A tyrosine sits in a surface loop of serine acetyltransferase from Pseudomonadota, amid a mix of charged, polar and nonpolar side chains. That patch was the target site for a nanobody, which was mutated one trial at a time. Every structure and effect described here was predicted by computation, and none came from a binding measurement.

Target sequence: MAPVLLYRFGSITSNFKIYPLGSLFSLLNRLLFGIEISRFCKIGPGLCIPHPMGVIIGANSIGSNCIIFQGVTIGSKEIDFPVIRKLRPTIGNNVVIGAGAKILGGIYIADDTTIGANAVVTRDILEGGFTYVGIPATRLENND

Starting nanobody: EVQLVESGGGLVQAGGSLRLSCVASGIDIEDSAVAWYRQPPGNERDWVATIKDDTTAYADSVKGRFTVSRDNAKNTLYLQMNSLEPEDTATYYCWDHYDIIWGQGTLVTVSS

Predicted structure:
Amino acid sequence: MAPVLLYRFGSITSNFKIYPLGSLFSLLNRLLFGIEISRFCKIGPGLCIPHPMGVIIGANSIGSNCIIFQGVTIGSKEIDFPVIRKLRPTIGNNVVIGAGAKILGGIYIADDTTIGANAVVTRDILEGGFTYVGIPATRLENND
Amino acid sequence: EVQLVESGGGLVQAGGSLRLSCVASGIDIEDSAVAWYRQPPGNERDWVATIKDDTTAYADSVKGRFTVSRDNAKNTLYLQMNSLEPEDTATYYCWDHYDIIWGQGTLVTVSS
Repeated sequence: MAPVLLYRFGSITSNFKIYPLGSLFSLLNRLLFGIEISRFCKIGPGLCIPHPMGVIIGANSIGSNCIIFQGVTIGSKEIDFPVIRKLRPTIGNNVVIGAGAKILGGIYIADDTTIGANAVVTRDILEGGFTYVGIPATRLENND
Repeated sequence: EVQLVESGGGLVQAGGSLRLSCVASGIDIEDSAVAWYRQPPGNERDWVATIKDDTTAYADSVKGRFTVSRDNAKNTLYLQMNSLEPEDTATYYCWDHYDIIWGQGTLVTVSS
């Protein structure tokens, strides 16, 4: 969980407007673990990133107890420098994001959603408890 | 700086109706995904309803009875609760996903 710790230090420096130190923490995360986490993203407790290589987290917020696998990109569809929050995704609680998935745009992902590997999610998911797969991502019907 | 204040709770008989309000400050709910949750006595918080833009979603237990809406001019989220049942007894919370923040809650008690 070292990348998350470096993120939290970077987030603290941004909260106290010590931006040069925050940028250093982001750079260290990139160099040491191959991960980029926006220091402005609000992340709840319990985030697990089992394989941080190639993960880019440019969300507005990520809720508690989420799992993000390698190669996941979360961010806006448009250039937003400076950061434009309504152009970035918001991720709920207990979301599992499979390897290589892309979550793009000012969309919301409801609690308890599972995103399949390499899925491309560009539309809101407002009701949780389902799995989304494919390009573009669509809801997978449960098999009993 | 971001605050959510719920109101409108109270005691109501089964079959009755209540409308809950959640006034937001520090954010614009028009741009946000906002939701209602409820916590029954002695239980965990359960999701009730979410609104983002013009799209709404509801938990199965409240579909057809509850309606979530918003008034962007007043920066206020509403939950219209009809055909209330004793099982709907809970403290109701609004939640803003952008800032991961809860309101203080408003108690709804449905008597038989």

In the starting model, that tyrosine, the target's Tyr108, lay against the binder's Ala33 in CDR1, Thr50 and Lys52 in CDR2, and His97 in CDR3. CDR2 also reached the target's Asp124 and Leu126, while CDR3 extended to Lys42, Ser61 and Arg85. Each trial began from the best design so far, the incumbent, and mutations were carried forward only if the variant improved on it.

Trial 1 changed the binder's Tyr98 to Asp, and my guess from the prediction was that binding stayed about the same. This CDR3 tyrosine had rested on the target's Asn60, Arg85 and Thr90, whereas Asp made a hydrogen bond to Asn60 and a backbone hydrogen bond to Arg85. The binder's Asp31 gained a salt bridge to the target's Lys86, but its Trp47 and Lys52 lost touch with the target's Glu127 and Ile107, respectively. Polar gains may have offset lost packing, and Tyr98 stayed.

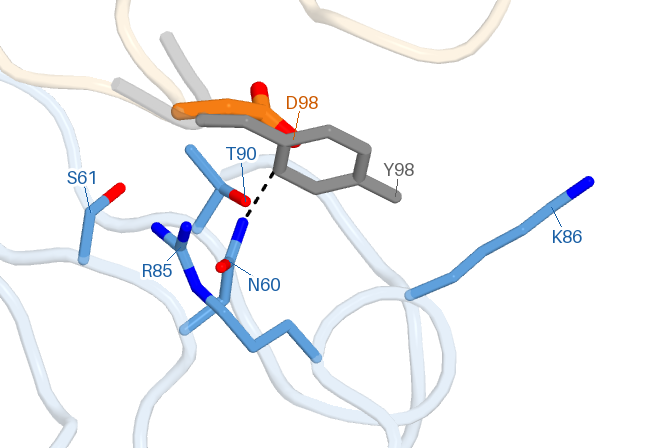
Tyr98 to Asp is shown with the old side chain in gray, the new one in orange, and the target's Asn60, Arg85, Lys86 and Thr90 in blue. Each close-up shows one of several predicted models, with close polar atoms joined by dashes; a bond that most other predictions lack is treated as absent in the text.

In trial 2, Ile100 to Leu was predicted to give a better binder than the incumbent. In CDR3, Ile had lain against the target's Lys42 and Ser61. Leu kept both and added Ile43 and Ile62, while the binder's Tyr98 gained a backbone hydrogen bond to the target's Ser61. Leu is the same size as Ile but branches farther from the backbone, which probably suited the shape of these loops. The Leu100 design became the incumbent.

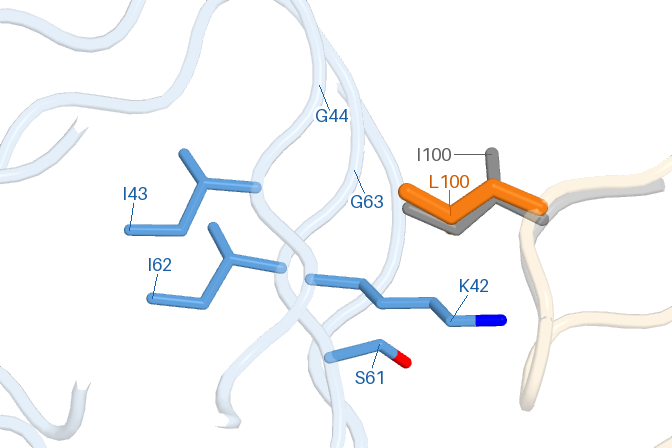
Ile100 to Leu is shown beside the target's Lys42, Ile43, Ser61 and Ile62.

When Lys52 to Glu and His97 to Tyr were made in trial 3, predicted binding went down sharply. The binder's Lys52 had formed a salt bridge with the target's Asp124 and a hydrogen bond to the backbone of Gly106, and its His97 had hydrogen-bonded to the target's Tyr108. The variant could not be placed reliably, so its contacts were unknown. Glu may have repelled Asp124, or the larger ring may not have fitted. Neither mutation was kept.

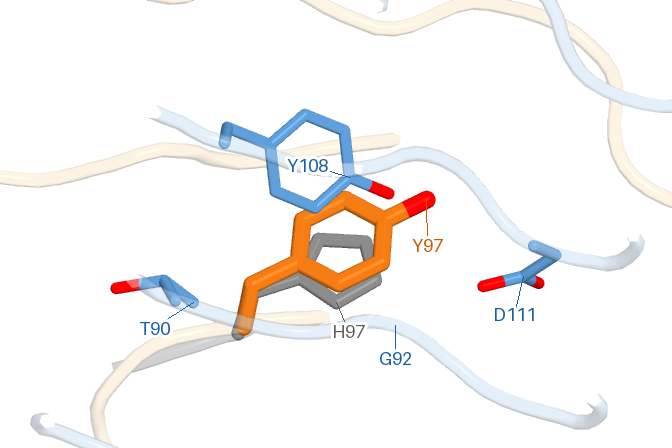
His97 to Tyr is shown near the target's Thr90, Tyr108 and Asp111, with the variant laid onto the earlier design's pose.

For trial 4, my reading of the model was that Lys52 to Leu weakened binding. Leu still touched the target's Tyr108 but gave up Gly106, Ile107 and Asp124, and the binder's Tyr98 lost its backbone hydrogen bonds to the target's Ser61 and Arg85. A hydrocarbon can imitate the stem of lysine but not its charged tip, so the tip was probably what mattered. Lys52 remained.

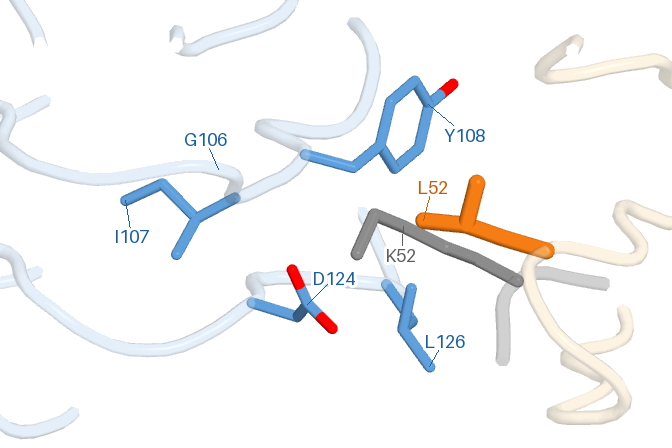
Lys52 to Leu is shown with the target's Gly106, Ile107, Tyr108 and Asp124.

Against the incumbent, His97 to Val with Tyr98 to His, in trial 5, was predicted to leave a poorer binder. Val touched the target's Thr90 and Tyr108, but lacked the old histidine's hydrogen bond to Tyr108 and its backbone bond to Ser61. The binder's new His98 only grazed the target, without the tyrosine's backbone hydrogen bonds, and its Leu100 slipped off the target's Ile43. CDR3 seemed to have loosened, though either mutation could have been responsible, and both were dropped.

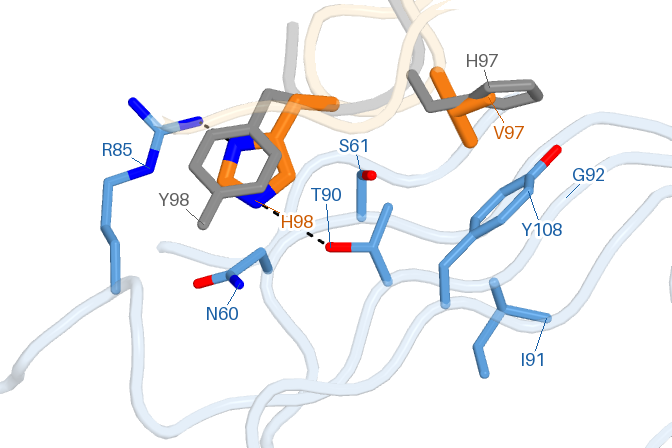
His97 to Val and Tyr98 to His are shown among the target's Asn60, Ser61, Arg85, Thr90 and Tyr108.

With His97 to Tyr and Leu100 to Phe in trial 6, computed binding fell steeply. No trustworthy arrangement emerged to show what replaced the histidine's bond to the target's Tyr108 or the leucine's fit against Ile43 and Ile62. Both mutations added bulk, so crowding was plausible. Tyr at binder position 97 had also appeared in trial 3, which made it a suspect, but it was not tested alone. The incumbent stood.

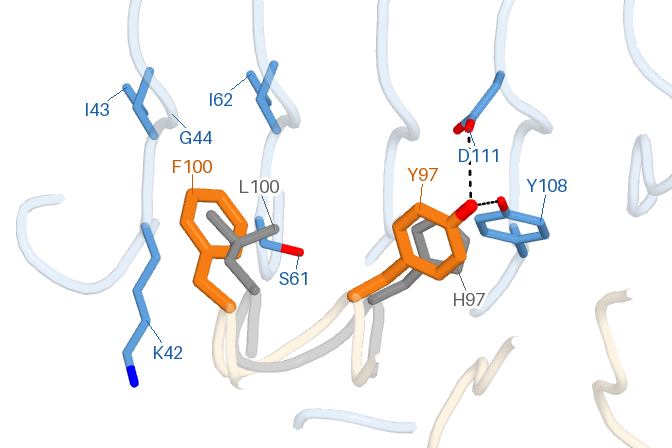
His97 to Tyr and Leu100 to Phe are shown with the target's Lys42, Ile43, Ser61, Ile62 and Tyr108.

Trial 7 changed Asp31 to Glu, which I took from the prediction to leave binding essentially unchanged. In this incumbent, the CDR1 aspartate only brushed the target's Lys86, and the longer Glu did the same. Extra reach with the same charge apparently added nothing, so Asp31 stayed.

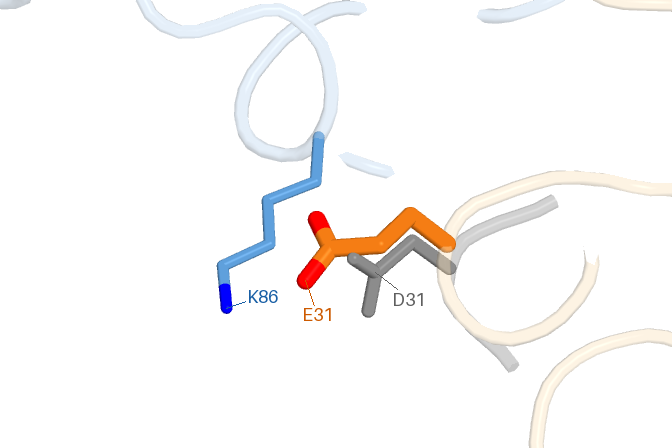
Asp31 to Glu is shown next to the target's Lys86.

In trial 8, Ala57 to Arg was predicted to make a far poorer binder than the incumbent. The small CDR2 alanine had sat against the target's Leu126, whereas the Arg variant found no dependable position on the target. A long, charged side chain was probably hard to accommodate where a methyl group had met a nonpolar surface. Ala57 was retained.

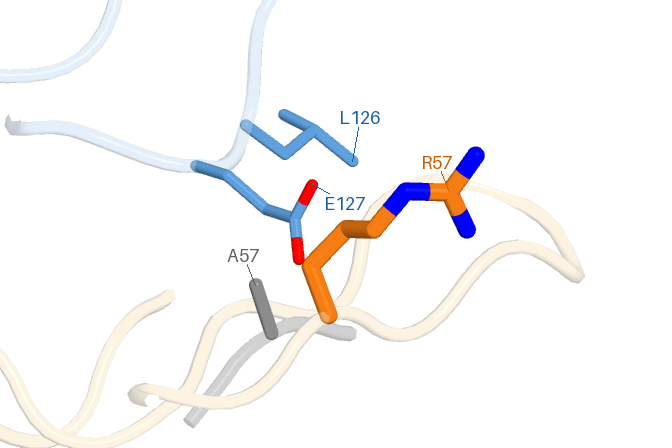
Ala57 to Arg is shown beside the target's Leu126 and Glu127.

When Leu100 to Trp was made in trial 9, modelled binding went down. Trp kept the leucine's partners, reached the target's Gly44 and hydrogen-bonded to Ser61, and the binder's Asp99 gained a backbone hydrogen bond to the target's Lys42. However, the binder's Tyr98 lost its contact with the target's Asn60 and its backbone bond to Ser61. The large ring may have won its own contacts at a neighbor's expense. Leu100 stayed.

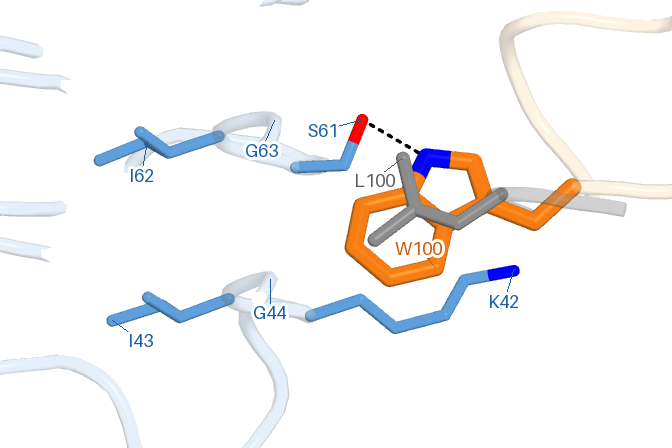
Leu100 to Trp is shown with the target's Lys42, Ile43, Gly44, Ser61 and Ile62.

For trial 10, my expectation from the model was that Ala33 to Val strengthened binding greatly. Like Ala, Val leaned on the target's Tyr108, and its extra methyl groups probably filled the space beside the ring more snugly. The binder's Asp31 and Asp53 also formed salt bridges with the target's Lys86, and Asp53 was no longer close to the negative charge of the target's Asp124. The binder's Tyr98 did lose its backbone bond to the target's Ser61, so the nanobody may have settled a little differently. Val33 joined Leu100 in the incumbent.

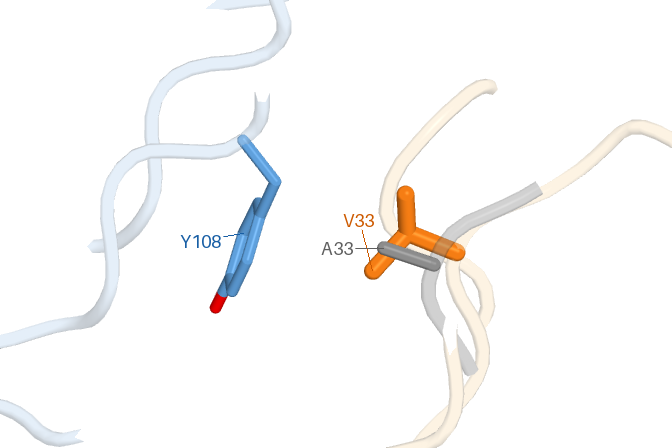
Ala33 to Val is shown against the target's Tyr108.

Against that incumbent, Thr55 to Asp with Tyr98 to Phe, in trial 11, was predicted to yield a better binder. In CDR2, Asp kept the threonine's contact with the target's Leu126 but brought a like charge near Asp124. Phe kept the tyrosine's contacts with the target's Arg85 and Thr90 and also touched Asn60, while the binder's Asp53 lost its salt bridge to the target's Lys86. Better ring packing may have outweighed the electrostatic costs, but neither mutation could be credited separately. Both were carried forward.

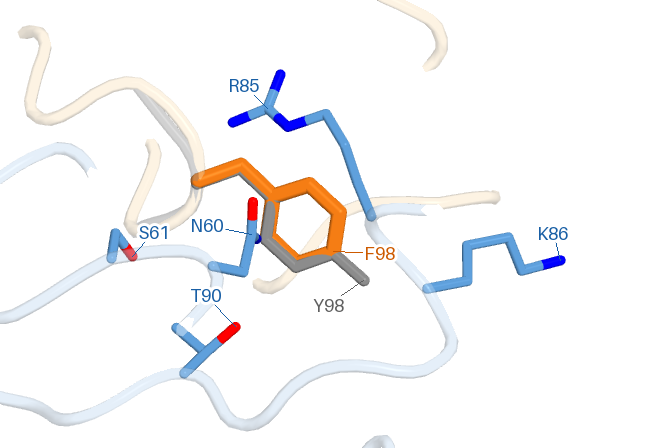
Tyr98 to Phe is shown among the target's Asn60, Arg85 and Thr90.

Once Thr50 to Ser and Asp55 to Tyr were made in trial 12, predicted binding dropped a long way. Ser, like the incumbent's Thr, only skimmed the target's Tyr108. Tyr still met the target's Leu126 and even removed the like charge near Asp124. The contacts did not explain the loss, and both mutations were discarded.

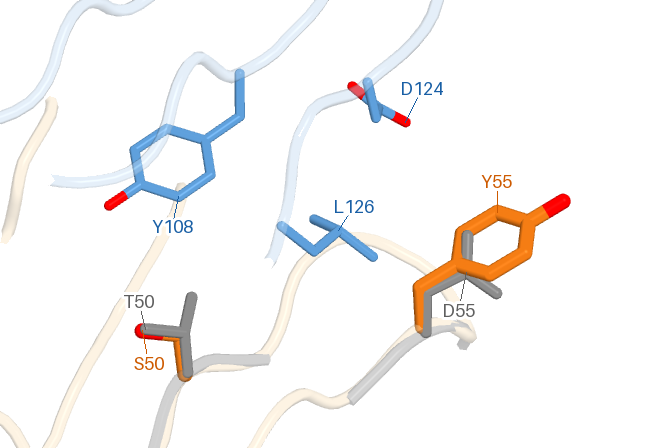
Thr50 to Ser and Asp55 to Tyr are shown with the target's Tyr108, Asp124 and Leu126.

Trial 13 changed Lys52 to Asp, and my guess from the computation was that it weakened binding severely. Lys had engaged the target's Gly106, Ile107, Tyr108 and Asp124, but with Asp the model could not settle on a complex. Since neutral Leu had cost less in an earlier incumbent, the likely reading was that an acid both removed the salt bridge and repelled Asp124. Lys52 was kept.

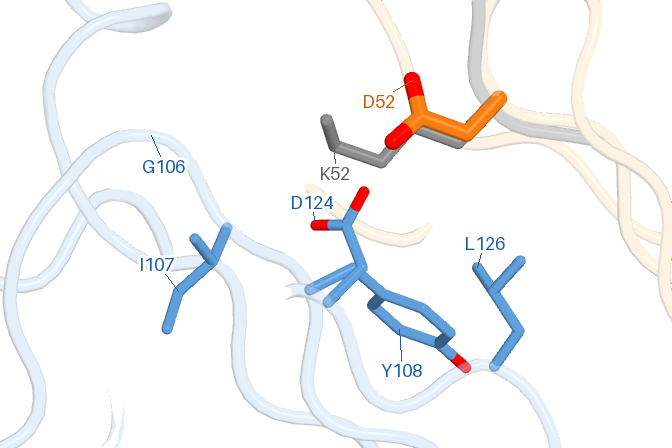
Lys52 to Asp is shown near the target's Gly106, Tyr108 and Asp124, with the variant laid onto the earlier design's pose.

In trial 14, Val33 to Ile with Leu100 to Phe was predicted to leave a much poorer binder than the incumbent. Both positions kept their partners, with Ile adding the target's Thr90 and Phe adding Gly44, and the binder's Asp99 gained a backbone hydrogen bond to the target's Lys42. These gains did not account for the result. Overfilling was possible at either position, in keeping with the earlier Trp at position 100. Val33 and Leu100 remained.

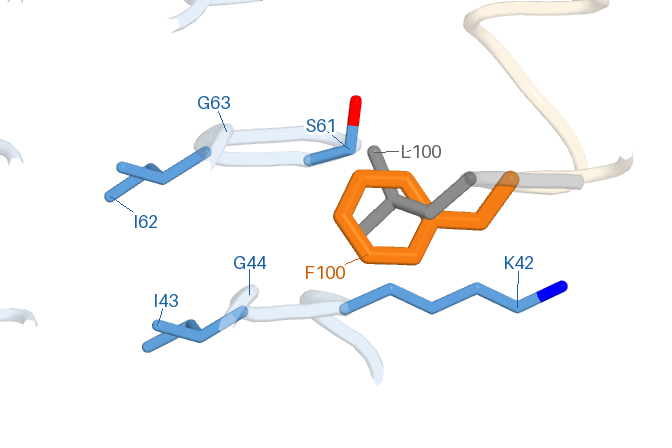
Leu100 to Phe is shown beside the target's Lys42, Ile43, Gly44, Ser61 and Ile62.

When Asp31 to Gln was made in trial 15, computed binding more or less stayed put. The aspartate's salt bridge with the target's Lys86 gave way to a glancing contact, but the binder's Asp53 took up a salt bridge with the same lysine. One acid apparently stood in for the other, and the incumbent was unchanged.

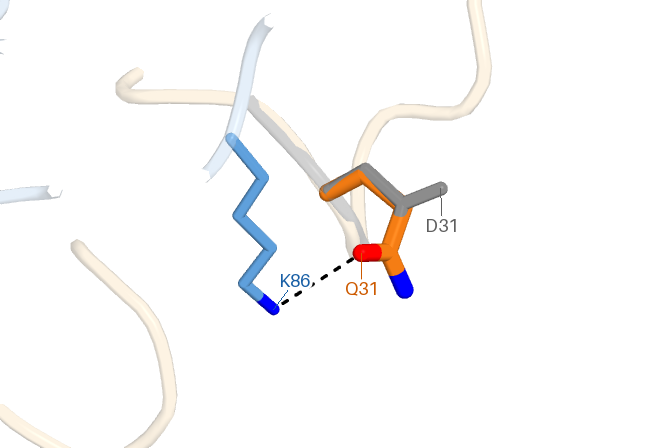
Asp31 to Gln is shown next to the target's Lys86.

For trial 16, my reading of the prediction was that Asp99 to Asn left binding about the same. This CDR3 aspartate had formed salt bridges with the target's Lys42 and Arg85. The similarly shaped Asn rested on Lys42 and hydrogen-bonded to Arg85. Surface salt bridges compete with water and often bring little net gain, which may be why a neutral amide sufficed. Asp99 stayed.

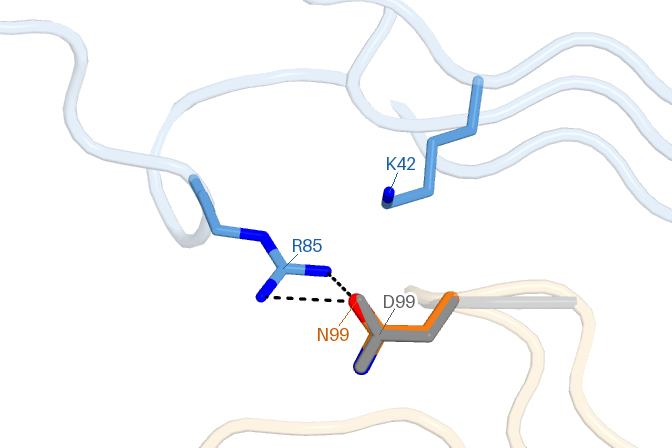
Asp99 to Asn is shown with the target's Lys42 and Arg85.

The best design overall was the incumbent from trial 11, carrying Ala33 to Val, Thr55 to Asp, Tyr98 to Phe and Ile100 to Leu. It was predicted to bind far better than the starting nanobody, and its interface was modelled with confidence.

Final nanobody: EVQLVESGGGLVQAGGSLRLSCVASGIDIEDSVVAWYRQPPGNERDWVATIKDDDTAYADSVKGRFTVSRDNAKNTLYLQMNSLEPEDTATYYCWDHFDLIWGQGTLVTVSS

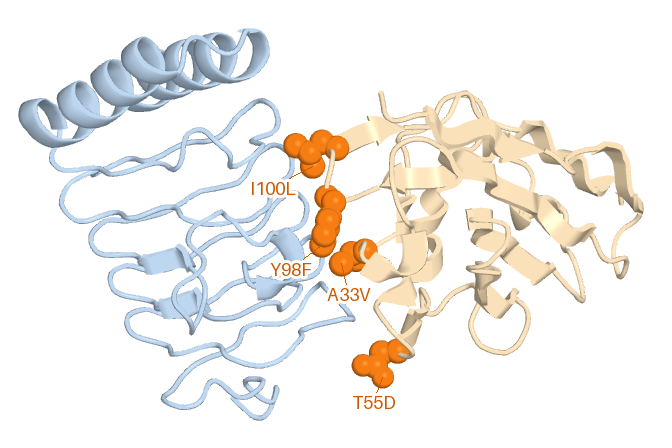
The whole final complex is shown with the target in pale blue, the binder in pale orange, and the side chains that differ from the start as orange spheres.

Against this target, the predictions favored a binder that surrounded the target's Tyr108 with a compact nonpolar Val at position 33, a hydrogen-bonding His at 97, and a positively charged Lys at 52 that also reached the target's Asp124 and Gly106 backbone. They favored Leu at binder position 100, against the target's Lys42 and Ser61 loops, and a small Ala at 57, against the target's Leu126. Asp at 55 and Phe at 98 were favored as a pair. Binder positions 31 and 99 tolerated neutral amides, while the framework's Tyr37 and Lys63 made untested polar contacts with the target's Asp111 and Glu127.

The predictions disfavored replacing the binder's Lys52 with a nonpolar or acidic residue, and likewise Arg at 57 or Trp at 100. Replacing His97, or using Ile at 33, Ser at 50, Tyr at 55 or Phe at 100, also looked risky, although that evidence came only from paired mutations. On the whole, they favored closely fitting side chains of modest size over bulkier ones that merely touched more of the target.